# A helical minibinder on the hydrophobic face of a nitroreductase

A tyrosine stands out on one helix of this site, flanked by a histidine, a phenylalanine and a run of aliphatic side chains. The target is a nitroreductase family protein from Paenibacillus dokdonensis, and its partner is a 63-residue minibinder. All structures and effects here come from a prediction model, and real binding may differ.

Target sequence: MESKQLIKERRTIRRFSDRSVQSQRLLELLSEAERLYSDEEPVRTRYIFALSPDEKLRLADYLMEKAVENSIVKVALSPILKSYHKHFRQVPAIIIVVAQQSGDRIQDEMIFGTTCRIIQSFQLLAWEEGMGMLWMTDPLLMKEAFFKNIGIKEGEKFMGMLNIGYPEKVPKGRSRTLAEKRWDVLEGLN

Starting binder: MNLEDLVQFYHNSGGLSYEEVGKLLRAQIAKDHPGFTDEEKDESVRAMLIRIALFKDQIPPKN

Here is the predicted structure of the unmutated complex.
């Protein structure tokens, strides 16, 4: 598939079919995506995988552990908690992306940019094999309290959660504003 | 209320922030569970908001 066609056709996928995702294949594609940027700044990404049913259940429990400790609250929220685990199990594969921070603002911006390029390349490689992704970066999920519950270490930045699988349905694309409307031409320098 | 109901509550809020939705959820918790302490209400709201954030894209709005 030509690169233009692949980029044009890839869509964010929010809902997935029951088809299983092969963990080994995902790891191979992720490694390939990282190798595309091996000549830049050292890649400082770390990943937390929830690919098996047990791994997904442990992740779901980590996300619950500090949020609902009180038994009275747990009873009150029981219908939410039961349906939460059901919906979590329906996500075929989950990858949490984390970037190690240097402490230098400029270098951390470069690490962020490289990490985003790795994630985008990974999405394109997976799409070519029929897998779609949702890259969740919701501001509530980015808060420090959430990070402590999923094992993100001090000095690390949460880069997002990837939900991965074969699409239930592929959405149609939408037109966008033409790029020229946002362009400026640099006039003469003095 | 199950997870789907909770997410639909968020969708039906018409674009309210998490802070504003949290206030509405807290008020509902106070009504449904008048014996809850402030800590129990806060724990409940926090748990509900995180679940909204995790699933709002996967559970589409109903018409």
């Amino acid at each position: 598939m030509e690169s233009k066609q692949l980029i044009k056709e890839r869509r964010t996928i929010r809902r997935f079919s029951d088809r299983s995702v092969q963990s080994q294949r995902l790891l191979e594609l992720l490694s390939e995506a990282e190798r595309l940027y091996s000549d830049e700044e050292p890649v400082r990404t770390r990943y937390i995988f929830a690919l098996s049913p047990d791994e997904k259940l442990r992740l779901a429990d980590y996300l619950m552990e500090k949020a609902v400790e009180n038994s009275i609250v747990k009873v009150a929220l029981s219908p939410i908690l039961k349906s939460y685990h059901k919906h979590f199990r329906q996500v075929p594969a989950i990858i949490i992306v984390v970037a190690q921070q240097s402490g230098d603002r400029i270098q951390d911006e470069m690490i962020f940019g490289t990490t985003c390029r790795i994630i985008q390349s990974f999405q394109l490689l997976a799409w070519e094999e029929g897998m779609g992704m949702l890259w969740m970066t919701d501001p509530l999920l980015m808060k420090e309290a959430f990070f402590k519950n999923i094992g993100i270490k001090e000095g690390e930045k949460f880069m997002g959660m990837l939900n991965i699988g074969y699409p239930e349905k592929v959405p149609k694309g939408r037109s966008r504003t033409l790029a020229e409307k946002r362009w400026d031409v640099l006039e003469g320098l003095n | 209320m199950n997870l789907e109901d909770l997410v639909q509550f968020y969708h039906n809020s018409g674009g309210l922030s998490y802070e504003e939705v949290g206030k509405l959820l807290r008020a509902q918790i106070a009504k449904d569970h008048p014996g809850f302490t402030d800590e129990e209400k806060d724990e409940s709201v926090r748990a509900m908001l995180i679940r909204i954030a995790l699933f709002k894209d996967q559970i589409p709005p109903k018409n």

That tyrosine is the target's Tyr84. To one side lies its Glu69–Asn70 loop, and to the other Leu141, Asp138 and Arg14. The binder lays its third helix across this surface, with further contacts from the first two. Replacements are always in the binder, and the residues they touch are the target's. Each variant is made from the baseline, the best design so far, and compared with it.

## The Asn70 loop and neighboring helices

The first variant changes glutamate 40 to lysine, glutamate 43 to arginine and proline 60 to isoleucine. Glu40 rests on Val73, Glu43 hydrogen bonds to the backbone of Glu69 and Asn70, and Pro60 touches Arg15. The combination is predicted to weaken binding. Ile60 keeps its contact, but Lys40 has no steady partner and Arg43 only grazes Glu69. A carboxylate can accept hydrogen bonds from backbone amides, a job arginine probably cannot take over.

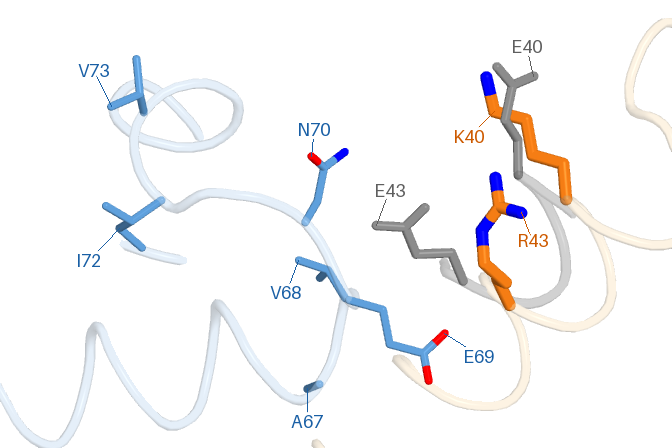
Glutamate 43 to arginine and glutamate 40 to lysine near target Glu69, Asn70 and Val73, with old side chains gray, new ones orange and target residues blue. Here and below, any dashes link polar atoms that lie close in one sampled model; the text follows the consensus of the predictions, so the two can differ.

Next come leucine 3 to histidine, leucine 6 to alanine and glutamate 43 to threonine. Leu3 lies against Ser83, Tyr84 and His87, Leu6 covers Ile80, and Glu43 holds the loop. The predicted damage is severe, and the model cannot place the binder reliably. Losing hydrophobic cover and the loop bonds together may be too much.

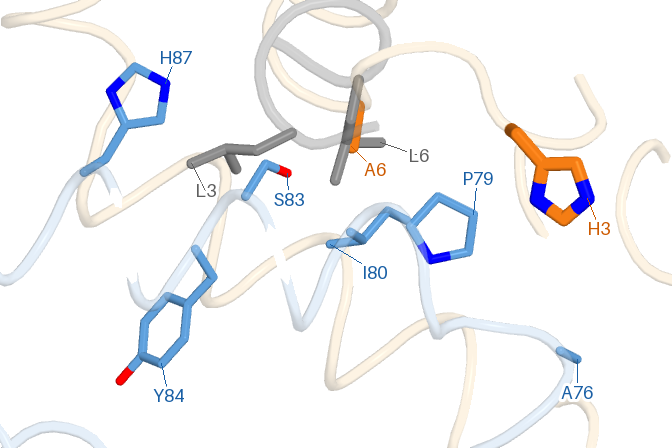
Leucine 3 to histidine and leucine 6 to alanine, overlaid on the baseline pose near target Ile80, Ser83, Tyr84 and His87.

Arginine 46 to lysine alters a residue with no steady target contact. This is predicted to be advantageous, and Lys46 enters the baseline. The lysine finds no lasting partner either. The binder's Glu4 gains a hydrogen bond to His87, but the contacts do not really explain the improvement.

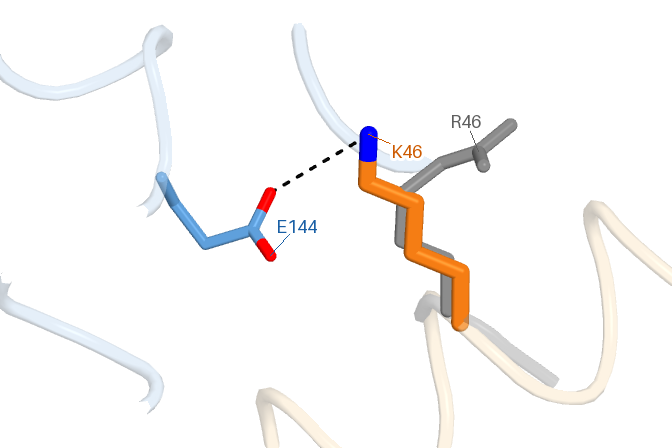
Arginine 46 to lysine, shown with target Glu144.

## Around His87 and Asp138

Glutamate 4 to aspartate, glutamate 40 to arginine and leucine 54 to glutamine replace residues touching His87, Val73 and Leu141, respectively. Binding is predicted to weaken sharply, with no dependable pose. A polar amide in hydrophobic surroundings at 54 is a plausible cause, though it is not tested alone.

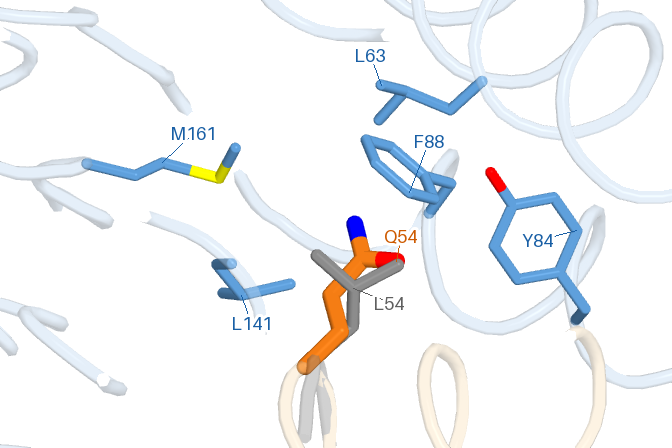
Leucine 54 to glutamine, overlaid on the baseline pose near target Leu63, Tyr84, Phe88, Leu141 and Met161.

Another variant combines methionine 1 to tyrosine, glutamine 58 to leucine and isoleucine 59 to threonine. Met1 brushes Pro79 and Ile80, Gln58 lies on Leu134 and hydrogen bonds to Asn163, and Ile59 touches His87. The set is predicted to be very damaging. Tyr1 settles on Ile80, Leu58 shifts to His87 and Val91, and Thr59 hydrogen bonds to His87. Meanwhile the binder's Glu4 loses its bond to His87, and its Glu43 packs less closely, which may outweigh those gains.

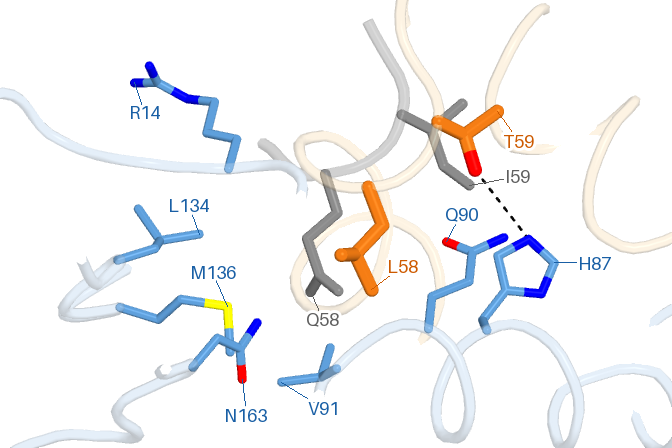
Glutamine 58 to leucine and isoleucine 59 to threonine near target His87, Val91, Leu134 and Asn163.

Leucine 3 to alanine comes with glutamate 40 to leucine and alanine 53 to leucine. Leu3 sits by Tyr84, Glu40 on Val73, and Ala53 against Asp138, Leu140 and Leu141. Much weaker binding is predicted. Leu40 adds Ile72, but Ala3 hardly reaches the target, and both Leu53 and the binder's Tyr18 lose Leu140. Tyr18 also gives up its hydrogen bond to Asp138, suggesting that bulk at 53 pushes it away.

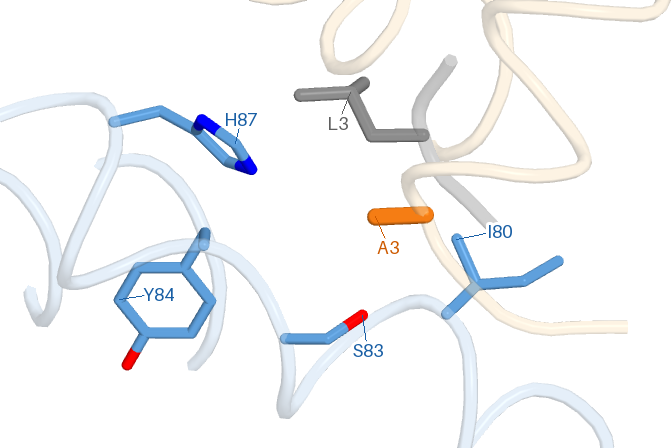
Leucine 3 to alanine beside target Ile80, Ser83, Tyr84 and His87.

The next replacements are arginine 51 to lysine, phenylalanine 55 to arginine and lysine 56 to glutamate. Arg51 lies on Met64 and Tyr84, Phe55 meets Tyr84, His87 and Phe88, and Lys56 forms a salt bridge with Asp138. They are predicted to be highly damaging, leaving the binder's position uncertain. Likely liabilities are a charge among the aromatic rings and an acid facing Asp138.

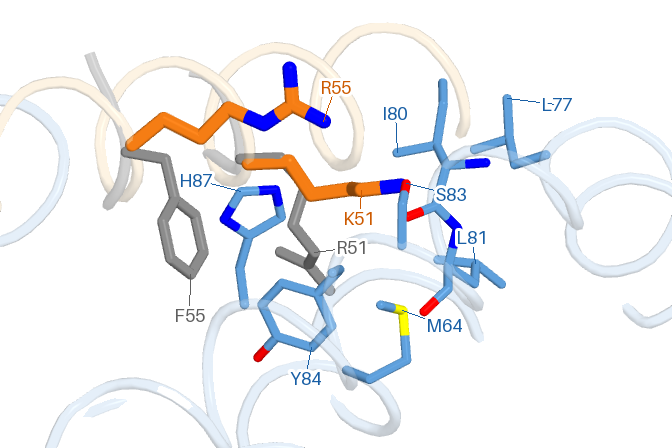
Arginine 51 to lysine and phenylalanine 55 to arginine, overlaid on the baseline pose near target Met64, Tyr84 and His87.

## From Arg14 to the aromatic patch

Aspartate 57 to glutamine changes a residue that touches Leu134 and hydrogen bonds to Arg14 through its backbone. On its own, this is predicted to weaken binding. Gln57 keeps both contacts and even adds a hydrogen bond to the backbone of Thr137. The loss may instead reflect the missing negative charge near Arg14, with which Asp57 forms a salt bridge in the starting design.

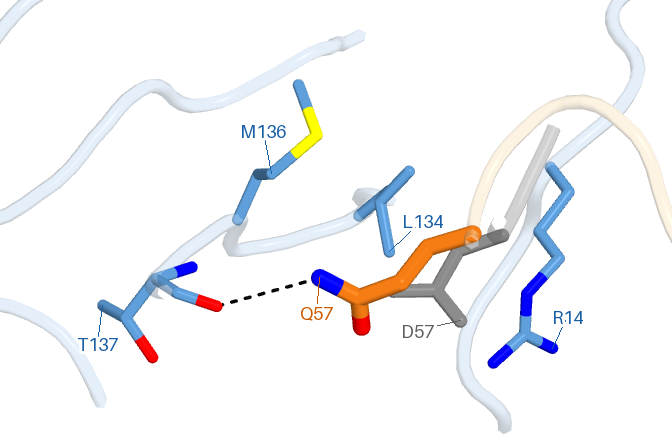
Aspartate 57 to glutamine among target Arg14, Leu134, Met136 and Thr137.

Alanine 47 to tyrosine, leucine 54 to methionine and phenylalanine 55 to histidine follow. Ala47 skims Ala67, Val68 and Leu77, Leu54 touches Leu141, and Phe55 sits among the aromatics. The prediction is a large loss of affinity. Yet Tyr47 packs more extensively, and Met54 reaches Leu63, Phe88 and Phe146. His55 loses His87, and the binder's Leu6 leaves Ile80, so the added bulk may disturb the fit nearby.

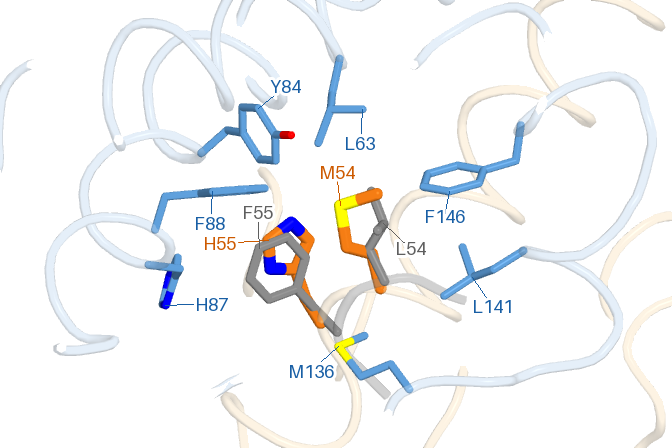
Leucine 54 to methionine and phenylalanine 55 to histidine near target Leu63, Tyr84, His87, Phe88 and Leu141.

Glutamate 43 to aspartate joins arginine 51 to tyrosine and alanine 53 to histidine. The old residues contact the Asn70 loop, Met64 and Tyr84, and the Asp138–Leu141 stretch, respectively. This variant is predicted to be damaging. Tyr51 spreads over Ala67, Ile80, Leu81 and Tyr84, while His53 bonds to Asp138 but loses Leu141. Asp43, one methylene shorter, apparently cannot reach the loop backbone.

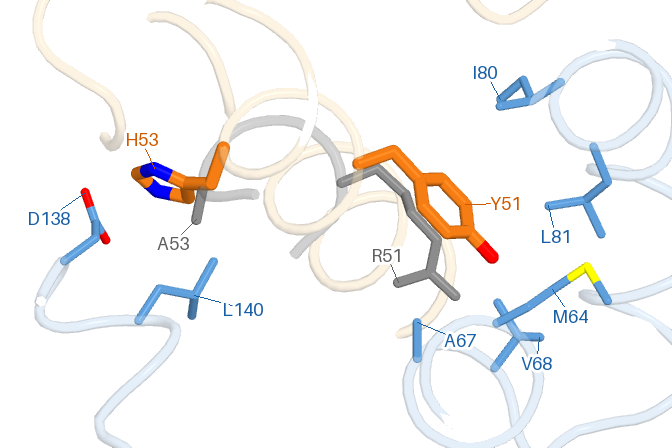
Arginine 51 to tyrosine and alanine 53 to histidine near target Met64, Ile80, Leu81, Asp138 and Leu140.

Phenylalanine 55 to tryptophan, lysine 56 to asparagine and isoleucine 59 to leucine alter the contacts with the aromatic patch, Asp138 and His87. Predicted binding falls steeply. None of the new residues holds a steady contact. The indole may be too large for this spot, and asparagine cannot form the salt bridge.

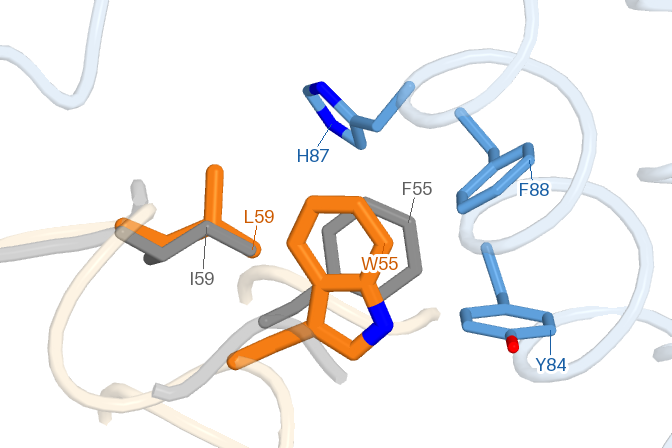
Phenylalanine 55 to tryptophan and isoleucine 59 to leucine beside target Tyr84, His87 and Phe88.

Then come leucine 3 to tryptophan, serine 44 to isoleucine and methionine 48 to histidine. Leu3 adjoins Tyr84, Ser44 grazes Val73 and Leu77, and Met48 covers Leu77 and Ile80. These are predicted to be severely damaging, and no convincing complex emerges. Stiffer, bulkier side chains may keep the helices apart.

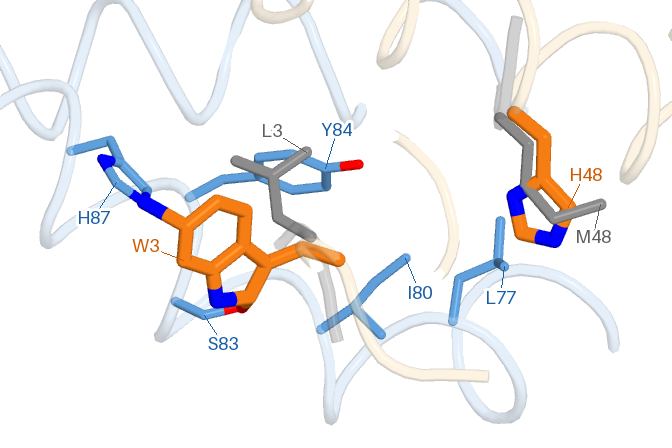
Leucine 3 to tryptophan and methionine 48 to histidine near target Leu77, Ile80, Tyr84 and His87.

Leucine 54 to glycine removes the side chain that packs against Leu141. This single replacement is predicted to weaken binding drastically, and the pose becomes unreliable. Glycine probably leaves a hydrophobic hollow unfilled, and it may also loosen the helix.

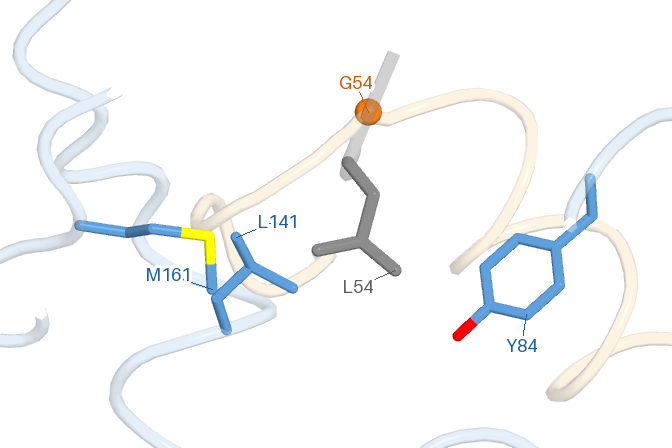
Leucine 54 to glycine, overlaid on the baseline pose near target Tyr84, Leu141 and Met161.

## The strands and the hydrophobic center

Glutamate 40 to glutamine, arginine 51 to methionine and glutamine 58 to phenylalanine are tried together. Glu40 touches Val73, Arg51 touches Met64 and Tyr84, and Gln58 contacts Leu134 and Asn163. The trio is predicted to strengthen binding and becomes the baseline. Gln40 stays on Val73, Met51 adds Ile80, and Phe58 moves to Phe16, Gln90 and Val91. A flexible, uncharged chain plausibly suits the greasy surroundings of 51, although the credit cannot be divided.

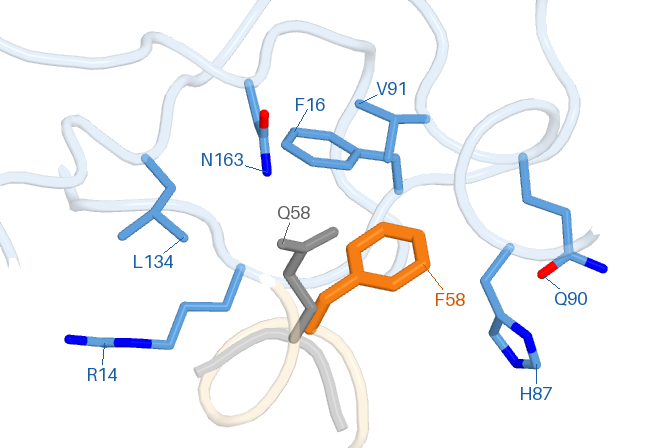
Glutamine 58 to phenylalanine near target Phe16, Gln90, Val91, Leu134 and Asn163.

The following variant takes phenylalanine 36 to leucine, glutamine 40 to histidine and phenylalanine 58 to arginine. Phe36 covers Ile72, Val73 and Ala76, Gln40 touches Val73, and Phe58 lies by Phe16 and Val91. The result is predicted to be advantageous, and all three are carried forward. Leu36 keeps only Ala76, but His40 covers Ile72 and Val73 and hydrogen bonds to Asn70. Arg58 returns to Leu134 and bonds to the backbone of Arg14. New polar anchors at both ends of the helix may account for the gain.

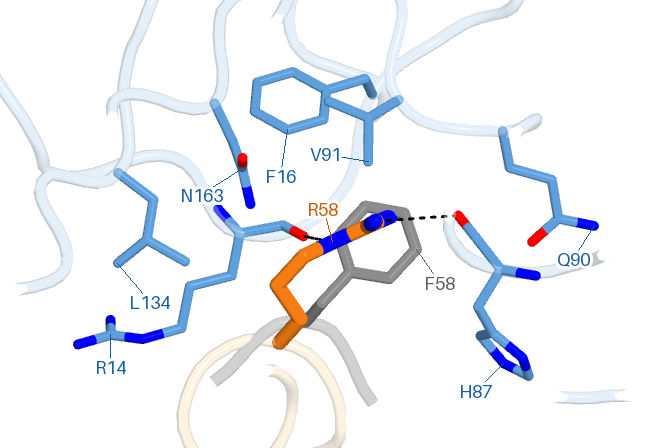
Phenylalanine 58 to arginine near target Arg14, Phe16, Val91 and Leu134.

Glutamate 43 to aspartate returns, now with leucine 54 to histidine and arginine 58 to lysine. Glu43 and Arg58 both bond to target backbone, and Leu54 now nestles among Leu63, Tyr84, Leu141 and Met161. Weaker binding is predicted. Asp43 again falls short of the loop, Lys58 lacks the bond to Arg14, and His54 trades Tyr84, Leu141 and Met161 for Phe88 and Met136. Each could contribute.

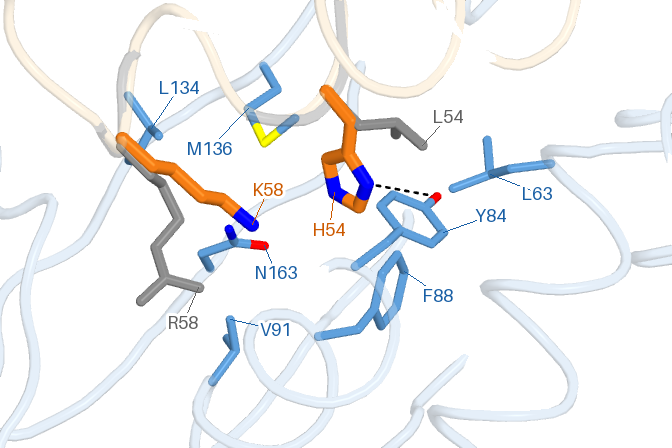
Leucine 54 to histidine and arginine 58 to lysine near target Leu63, Phe88, Leu134, Met136 and Asn163.

Asparagine 2 to proline accompanies tyrosine 18 to leucine and leucine 54 to isoleucine. Asn2 brushes Pro79, Ile80 and Ser83, Tyr18 bonds to Asp138 and packs against Leu140, and Leu54 fills its hollow. The variant is predicted to be strongly damaging. Pro2 just touches Ser83, and Ile54 keeps most of its neighbors, exchanging Met161 for Phe88. Leu18 loses Asp138 and scarcely reaches Leu140, which makes the missing tyrosine a likely factor.

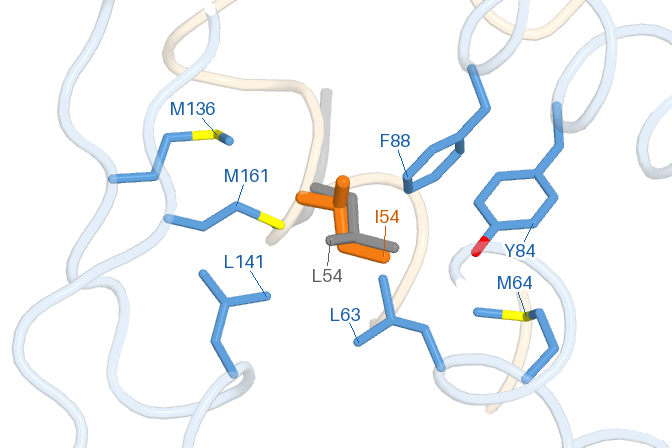
Leucine 54 to isoleucine among target Leu63, Tyr84, Phe88, Leu141 and Met161.

## The whole interface

The best design carries Leu36, His40, Lys46, Met51 and Arg58. Its interface is modelled with confidence, and it is predicted to bind far better than the starting design.

Final binder: MNLEDLVQFYHNSGGLSYEEVGKLLRAQIAKDHPGLTDEHKDESVKAMLIMIALFKDRIPPKN

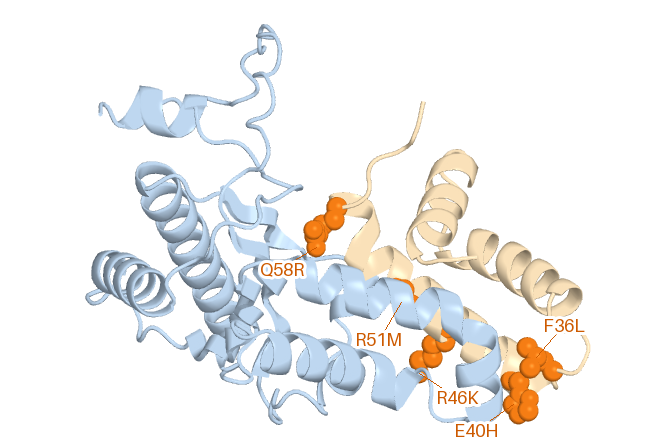
The final complex, with the target pale blue, the binder pale orange and side chains that differ from the start as orange spheres.

The predictions favor a close-fitting hydrophobic center around the target's Tyr84, supplied by the binder's Leu3, Met48, Met51, Leu54 and Phe55. The evidence is most direct for Leu54, whose side chain cannot be removed without a large predicted loss. Most other preferences are inferred from combined replacements.

Around that center, the model favors polar groups with the right reach. On the binder, these are Glu43 and His40 for the target's Asn70 loop, Tyr18 and Lys56 for its Asp138, and Asp57 and Arg58 for its Arg14. Binder position 53 seems best kept small.

The predictions argue against polar or oversized side chains in the center, a shorter acid at 43 and the loss of the charge at 57. Extra contacts alone are a poor guide, since several variants gain them and are still predicted to bind more weakly.